The target was the Retrotransposon gag domain-containing protein from Austropuccinia psidii MF-1.

Target sequence: MSYSEKEALKQLPEASNWPKFSGSGEYDHMELIDYIDGLFIDVPSIPDYWITARLNTAFKGHASIWFTERKKFHGRRNWPWWKIQIFQKYSNGTWIYQKTMSFENAKYSVEKDP

Starting nanobody, numbered sequentially along the chain: QVKLEESGGGLVQAGGSLRLSCAASGSSISDYYMGWFRQAPGKEREFVADINPSGGITYYADSVKGRFTIYRDNYKNTVYLQMNSLKPEDTAVYYCNALTRYGLEDYWGQGTQVTVSS

The two are predicted to dock like this:
């Protein structure tokens, strides 16, 4: 690990302090994805594999069991791959319905002239 | 695109060793995560080992830790799997995998047979 990479890691929140995704709380999987994507935005020099090597710390409960099992079958992969896995696993019908109802309540009428 | 071709498989007695090679063509593997997977007849393909683009970080399935070593030579555009202390349970077709660093595309070789006799 180069000196520059070590300095980049110091800019990040320690992995033990990352918010934990459980699969069933108010902190949802899209917030998890946004958090990890935000680390890359904040420190663009982070090697992708540093994030994926620590990704297990972003999970707890049933989501941690799911993550561990998935990693056993597929290996470490990369962060784009994990985003798809997380999205596909946790974007269920209940979650989609709740987000659809939120958007419909906030939608703007297109009948108004600009 | 990258094309992968595995070699080095064969028949070996339990306790023996083999080295698998995965030669890549079409593109440099220097920005790819490289991995080995295996599939025994009638079973699902399972993960064996992977290695990051620079070669400094490796990860192994529990069943092969301490016996198998993945490494790469980016000058030769090749990734290797050194398999020691082979067991009959290691009998499978071994596949090489290349995964793009920042995308979702991965590439697979055609596989090489490893057979470990008791």
């Amino acid at each position: 690990m180069s000196y520059s990479e070590k300095e980049a890691l110091k800019q990040l929140p320690e992995a033990s302090n990352w918010p934990k995704f459980s699969g069933s709380g108010e902190y949802d999987h899209m917030e998890l994805i946004d958090y990890i994507d935000g680390l890359f935005i904040d420190v663009p020099s982070i090697p992708d594999y540093w994030i994926t090597a620590r990704l297990n710390t972003a999970f707890k409960g049933h989501a941690s069991i799911w993550f561990t099992e998935r990693k056993k079958f597929h290996g470490r992969r990369n962060w784009p791959w994990w985003k798809i896995q997380i999205f596909q696993k946790y974007s269920n019908g209940t979650w989609i319905y709740q987000k659809t109802m939120s958007f419909e309540n906030a939608k703007y009428s297109v009948e108004k002239d600009p | 695109q990258v094309k992968l071709e595995e070699s080095g498989g064969g028949l070996v007695q339990a306790g023996g060793s083999l080295r698998l090679s995965c030669a890549a063509s079409g593109s440099s593997i220097s920005d790819y995560y490289m991995g080995w997977f295996r599939q025994a007849p009638g079973k699902e393909r399972e993960f064996v080992a992977d290695i990051n683009p620079s070669g400094g970080i490796t990860y192994y399935a529990d069943s092969v830790k301490g016996r198998f070593t993945i490494y790469r030579d980016n000058y030769k555009n090749t990734v290797y799997l050194q398999m020691n202390s082979l067991k009959p349970e290691d009998t499978a077709v071994y596949y090489c995998n290349a995964l793009t660093r920042y995308g979702l595309e991965d590439y697979w070789g055609q596989g090489t047979q490893v057979t470990v006799s008791s």

However plausible they seem, all the structures and binding effects here were computed, not measured.

Following the first trial's mutations, tyrosine 33 to lysine in CDR1 and leucine 104 to tyrosine in CDR3, predicted binding was severely impaired. Tyr33 had hydrogen-bonded to the target's Asp48 and Tyr49 backbone. Lysine reached the backbone of target Arg76 instead, but brought its positive charge close to Arg77, probably an unfavorable pairing. Leu104 had rested against the target's Pro80, Trp81 and Ile84, whereas tyrosine found no stable contact. The starting design remained the template, the best design so far.

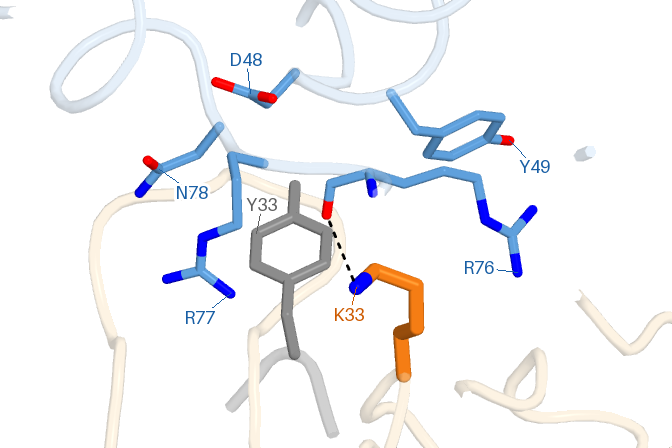
Tyrosine 33 to lysine, with the old side chain in gray, the new in orange, and target Asp48, Tyr49, Arg76, Arg77 and Asn78 in blue. These views use one predicted model apiece and draw its polar contacts as dashes; the text follows the consensus of the predictions, so the two can differ.

The binder bearing aspartate 50 to tyrosine and threonine 100 to serine fell far short of the template in predicted binding. Asp50, in CDR2, had held target Arg76 through a salt bridge and a hydrogen bond to its backbone, while the backbone of Thr100, in CDR3, had bonded to target Asn78. The variant could not be placed reliably, but a bulky, neutral tyrosine could not have kept that salt bridge.

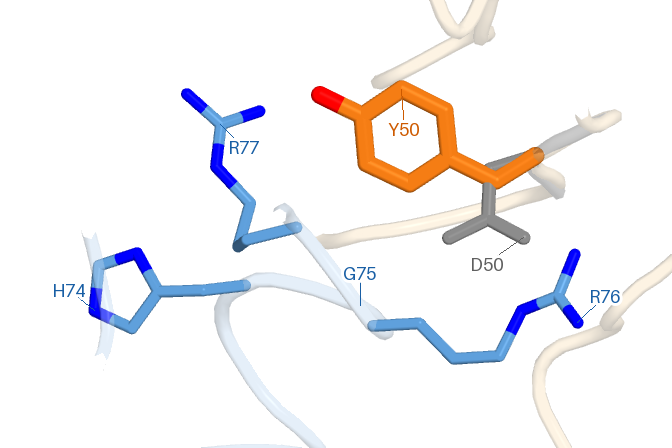
Aspartate 50 to tyrosine, overlaid on the earlier pose near target Gly75, Arg76 and Arg77.

Trial 3 set tyrosine 33 to lysine, isoleucine 57 to arginine and aspartate 106 to threonine against the template, and the predicted advantage lay heavily with the template. Ile57, in CDR2, had leaned on target Tyr49, and Asp106, in CDR3, had paired with target Arg77. No dependable pose emerged. Adding two positive charges and removing a negative one was presumably a poor match for the target's neighboring arginines.

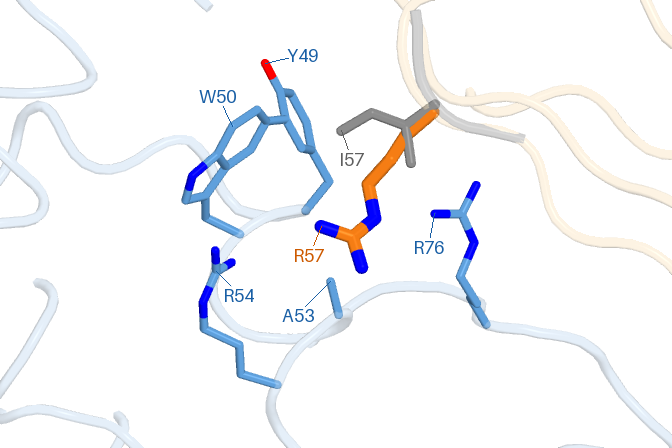
Isoleucine 57 to arginine, overlaid on the earlier pose near target Tyr49, Ala53 and Arg76.

With tyrosine 33 to methionine and threonine 100 to asparagine, what happened to predicted binding was that it went up. Methionine gave up the tyrosine's hydrogen bonds and settled against target Arg77, which a flexible, uncharged side chain can approach without repulsion. Asn100 kept the backbone bond to target Asn78. These contacts did not clearly explain the gain, and neither mutation could take sole credit. Both passed into the new template.

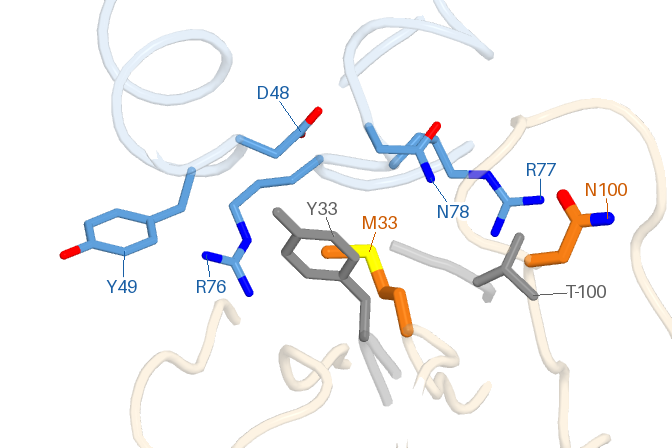
Tyrosine 33 to methionine and threonine 100 to asparagine, near target Tyr49, Arg77 and Asn78.

Combining threonine 58 to isoleucine, tyrosine 59 to arginine and glycine 103 to aspartate was likely a major setback. In CDR2, Thr58 had only grazed target Arg76, but Tyr59 had lain across Lys71, Gly75 and Arg76. Gly103, in CDR3, had skimmed target Asn78, Pro80, Trp81 and Ile84. The variant's placement was uncertain, though an arginine at 59 might well have been repelled by the basic residues there.

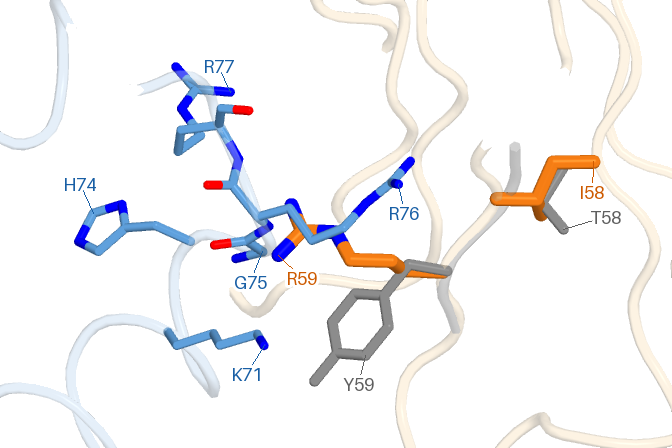
Tyrosine 59 to arginine and threonine 58 to isoleucine, overlaid on the earlier pose near target Lys71, Gly75 and Arg76.

Next came methionine 33 to lysine with arginine 101 to tyrosine: computed binding deteriorated sharply against the template. Met33 had rested on target Arg77, while Arg101, in CDR3, had only brushed Asn78 and Pro80. The model found no trustworthy arrangement. Lys33 had now appeared in three very poor variants, always with other mutations, suggesting that positive charge was unwelcome there.

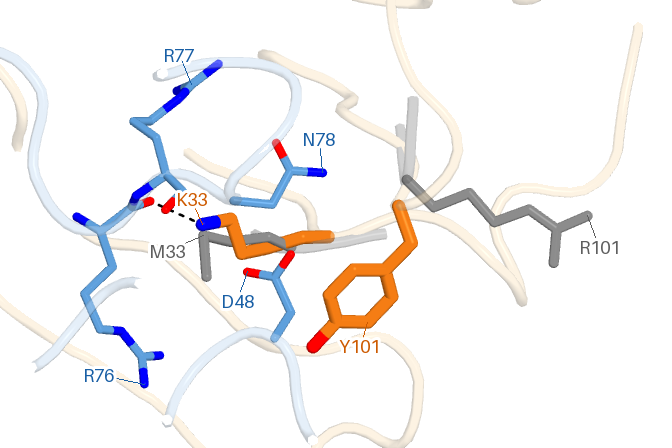
Methionine 33 to lysine and arginine 101 to tyrosine, near target Arg76, Arg77 and Asn78.

Following tyrosine 59 to tryptophan and glycine 103 to valine, the complex showed greatly impaired binding in the prediction. There was no reliable pose to inspect. Tryptophan kept an aromatic ring but may have been too large for Tyr59's place beside target Gly75, and valine may have crowded or stiffened CDR3.

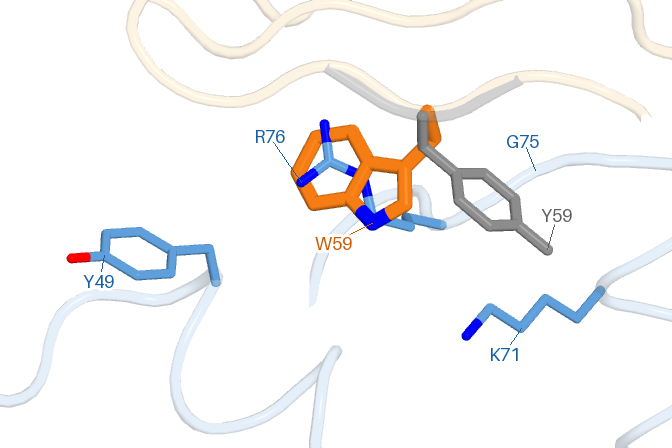
Tyrosine 59 to tryptophan, overlaid on the earlier pose near target Lys71, Gly75 and Arg76.

The binder bearing threonine 58 to leucine and glycine 103 to isoleucine was predicted to underperform the template by a wide margin. Both original residues had met the target only lightly, yet the variant could not be docked convincingly. Lost contacts therefore explained little. Glycine allows backbone shapes that other residues resist, and CDR3 may have benefited from that freedom.

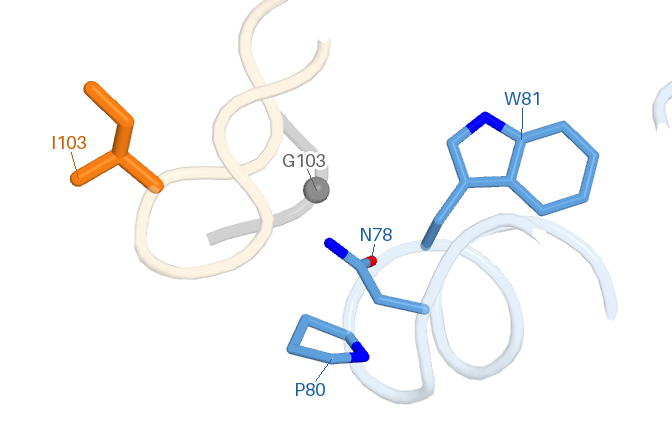
Glycine 103 to isoleucine, overlaid on the earlier pose near target Asn78, Pro80 and Trp81.

In trial 9, isoleucine 57 to glutamine, tyrosine 59 to tryptophan and glycine 103 to leucine faced the template, which held a large predicted advantage. Polar glutamine replaced a hydrophobic partner of target Tyr49, while the other two mutations added bulk near Gly75 and Pro80. With the pose unresolved, their effects could not be separated.

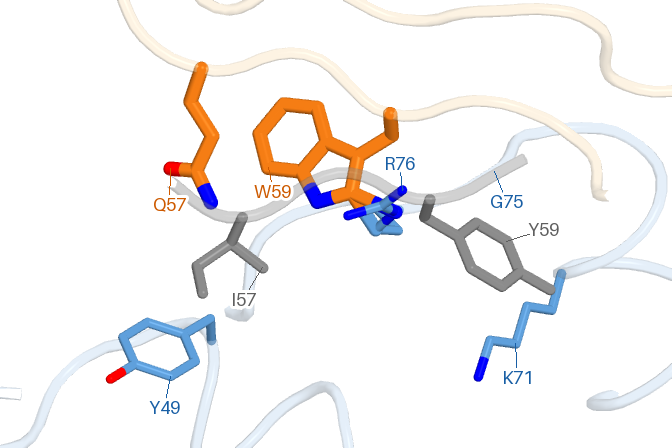
Tyrosine 59 to tryptophan and isoleucine 57 to glutamine, near target Tyr49, Lys71, Gly75 and Arg76.

What aspartate 50 to leucine and glycine 103 to serine did to predicted binding was to send it steeply down. Again no credible complex formed. Leucine is close to aspartate in size, but its side chain offers neither the charge nor the hydrogen bond that had held target Arg76. Together with trial 2, this suggested that the carboxylate mattered.

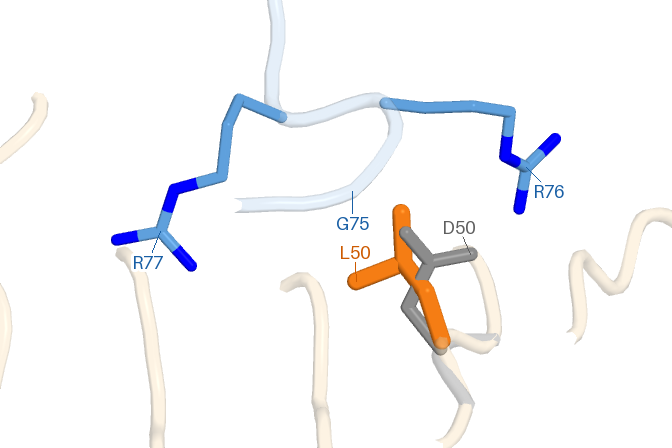
Aspartate 50 to leucine, overlaid on the earlier pose near target Gly75, Arg76 and Arg77.

The combination of methionine 33 to aspartate, tyrosine 102 to aspartate and leucine 104 to isoleucine was likely an improvement. Asp33 traded methionine's contact with target Arg77 for a salt bridge to Arg76. In CDR3, position 102 still only grazed target Pro80, and Ile104 met Ile84 as leucine had. Binder Ile57 lost its backbone bond to Arg76. The new charge pair was the most plausible benefit, though it was not isolated, and all three mutations entered the template.

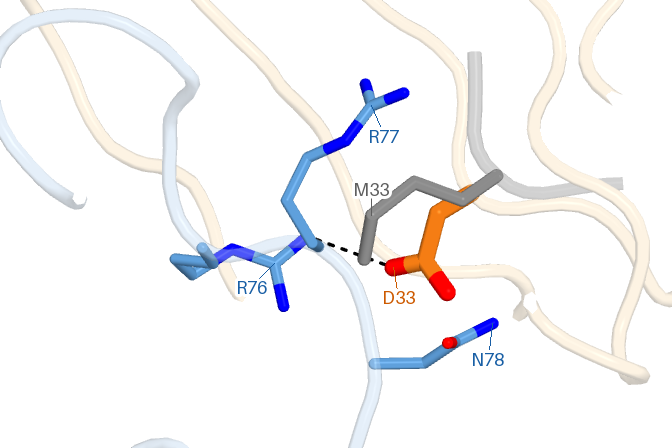
Methionine 33 to aspartate, near target Arg76, Arg77 and Asn78.

Then came aspartate 33 to tyrosine, asparagine 52 to valine and leucine 99 to glutamine: modelled binding deteriorated versus the template. The restored tyrosine lost the bridge to target Arg76 and made only glancing contacts. Gln99, in CDR3, kept leucine's contact with target Arg77 but not those with Asn78 and Trp81. Val52, in CDR2, sat more firmly against target Tyr49, and CDR3 gained backbone bonds to Asn78, but these apparently did not compensate.

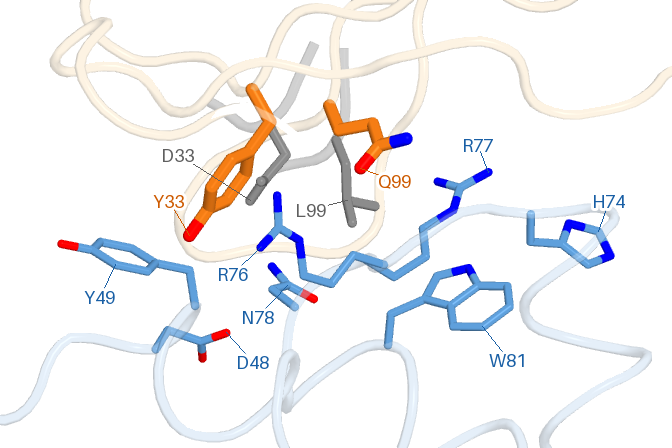
Leucine 99 to glutamine and aspartate 33 to tyrosine, near target Arg76, Arg77, Asn78 and Trp81.

Following arginine 101 to valine and glycine 103 to asparagine, predicted binding was impaired. Val101 stayed at the fringe, much like arginine, while Asn103 gained a backbone bond to target Asn78. Binder Ile104 picked up target Pro80 and Trp81 as Leu99 lost Trp81. CDR3 seemed to have shifted, but the contacts did not explain the decline.

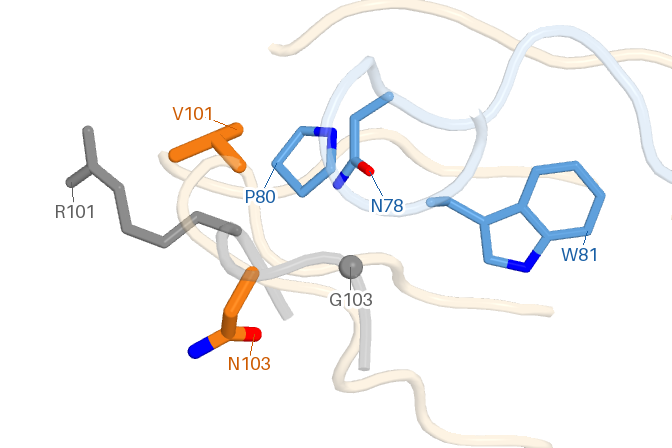
Glycine 103 to asparagine and arginine 101 to valine, near target Asn78, Pro80 and Trp81.

The binder bearing isoleucine 57 to tyrosine and aspartate 106 to glutamate outperformed the template in predicted binding. Tyr57 kept isoleucine's contacts with target Tyr49 and Arg76 and also reached Ala53, its broad ring perhaps covering that surface better. The longer Glu106 preserved the salt bridge to target Arg77. Binder Asp33 gained a hydrogen bond to target Asn78, while Leu99 lost touch with that residue. The template took on both mutations.

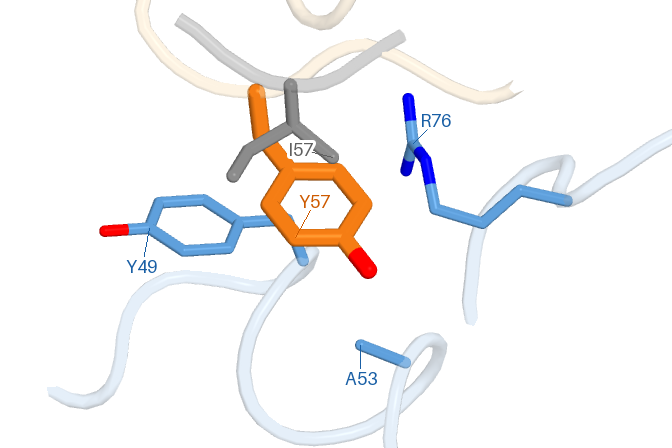
Isoleucine 57 to tyrosine, near target Tyr49, Ala53 and Arg76.

When arginine 101 to tyrosine and glycine 103 to proline were weighed against the template, the predicted advantage went to the template. Tyr101 turned a light touch into real contact with target Asp48, Asn78 and Pro80. However, Pro103 made no lasting contact, and binder Asp33 lost its bond to Asn78. The rigid proline may have reshaped the loop at a cost that the extra packing could not repay.

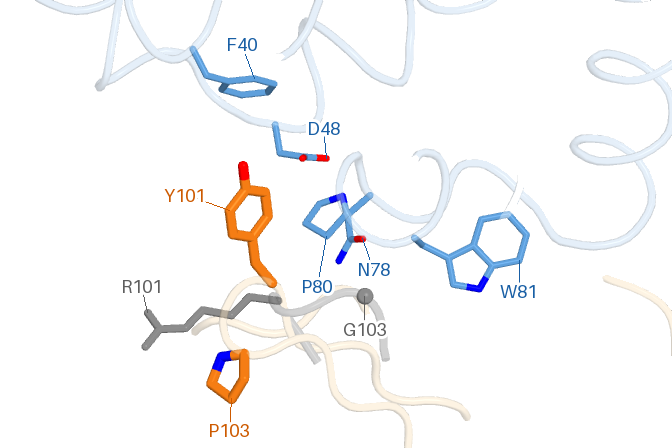
Arginine 101 to tyrosine and glycine 103 to proline, near target Asp48, Asn78 and Pro80.

What happened with tyrosine 57 to isoleucine and glycine 103 to serine was that computed binding went down. Ile57 regained a backbone bond to target Arg76 but no longer reached Ala53. Ser103 bonded through its backbone to target Asn78, yet binder Asp33 lost both its salt bridge and its hydrogen bond, which may have mattered more.

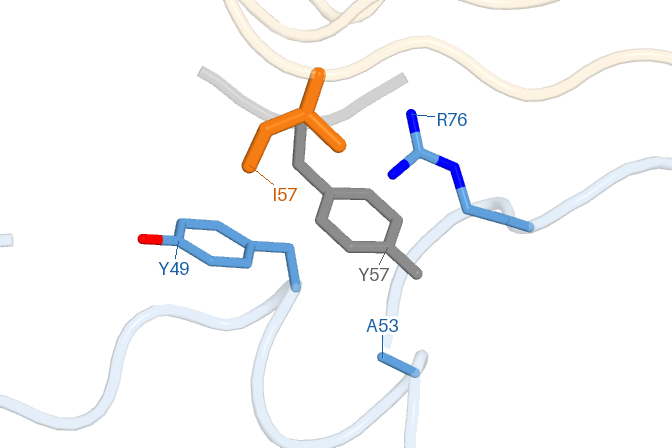
Tyrosine 57 to isoleucine, near target Tyr49, Ala53 and Arg76.

Pairing asparagine 52 to serine with tyrosine 57 to isoleucine was likely a setback. Ser52 rested on target Tyr49, which asparagine had only brushed, but Ile57 again fell short of Ala53, and binder Asp33 again lost its bond to Asn78. Both reversions to isoleucine had kept Glu106, pointing toward Tyr57 as a useful part of trial 14, although each included another mutation.

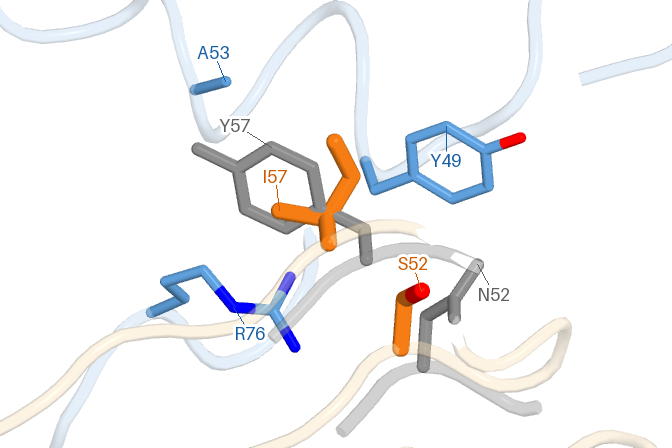
Tyrosine 57 to isoleucine and asparagine 52 to serine, near target Tyr49, Ala53 and Arg76.

The best design was therefore that of trial 14, carrying Asp33, Tyr57, Asn100, Asp102, Ile104 and Glu106. Its interface was modelled with confidence, and its predicted binding was far better than at the start.

Final sequence: QVKLEESGGGLVQAGGSLRLSCAASGSSISDYDMGWFRQAPGKEREFVADINPSGGYTYYADSVKGRFTIYRDNYKNTVYLQMNSLKPEDTAVYYCNALNRDGIEEYWGQGTQVTVSS

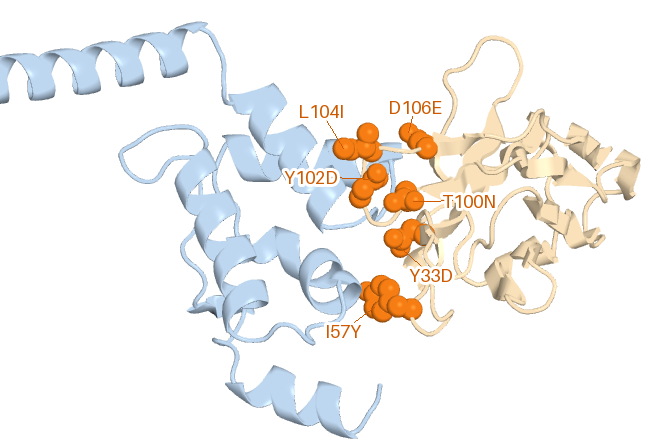
The whole final complex, with the target in pale blue, the binder in pale orange and the side chains that differ from the start as orange spheres.

Overall, the predictions favored a binder that met the target's Gly75 to Asn78 loop with acidic and polar side chains. Binder Asp33 and Asp50 paired with Arg76, Glu106 and Asn97 engaged Arg77, and Asp33 and the backbone of Asn100 bonded to Asn78.

Around that center, they favored aromatic and aliphatic packing. Binder Tyr57 covered target Tyr49 and Ala53, Tyr59 lay across Lys71, Gly75 and Arg76, and framework residues Phe37 and Phe47 met His74. Leu99 and Ile104 supplied medium-sized hydrophobic side chains for target Trp81 and Ile84, respectively.

The choices to avoid, according to these predictions, were positive charge at binder positions 33, 57 or 59, loss of the acid at 50, and replacement of Tyr59 or Gly103. None was tested alone, but every variant that included one fared worse than its template.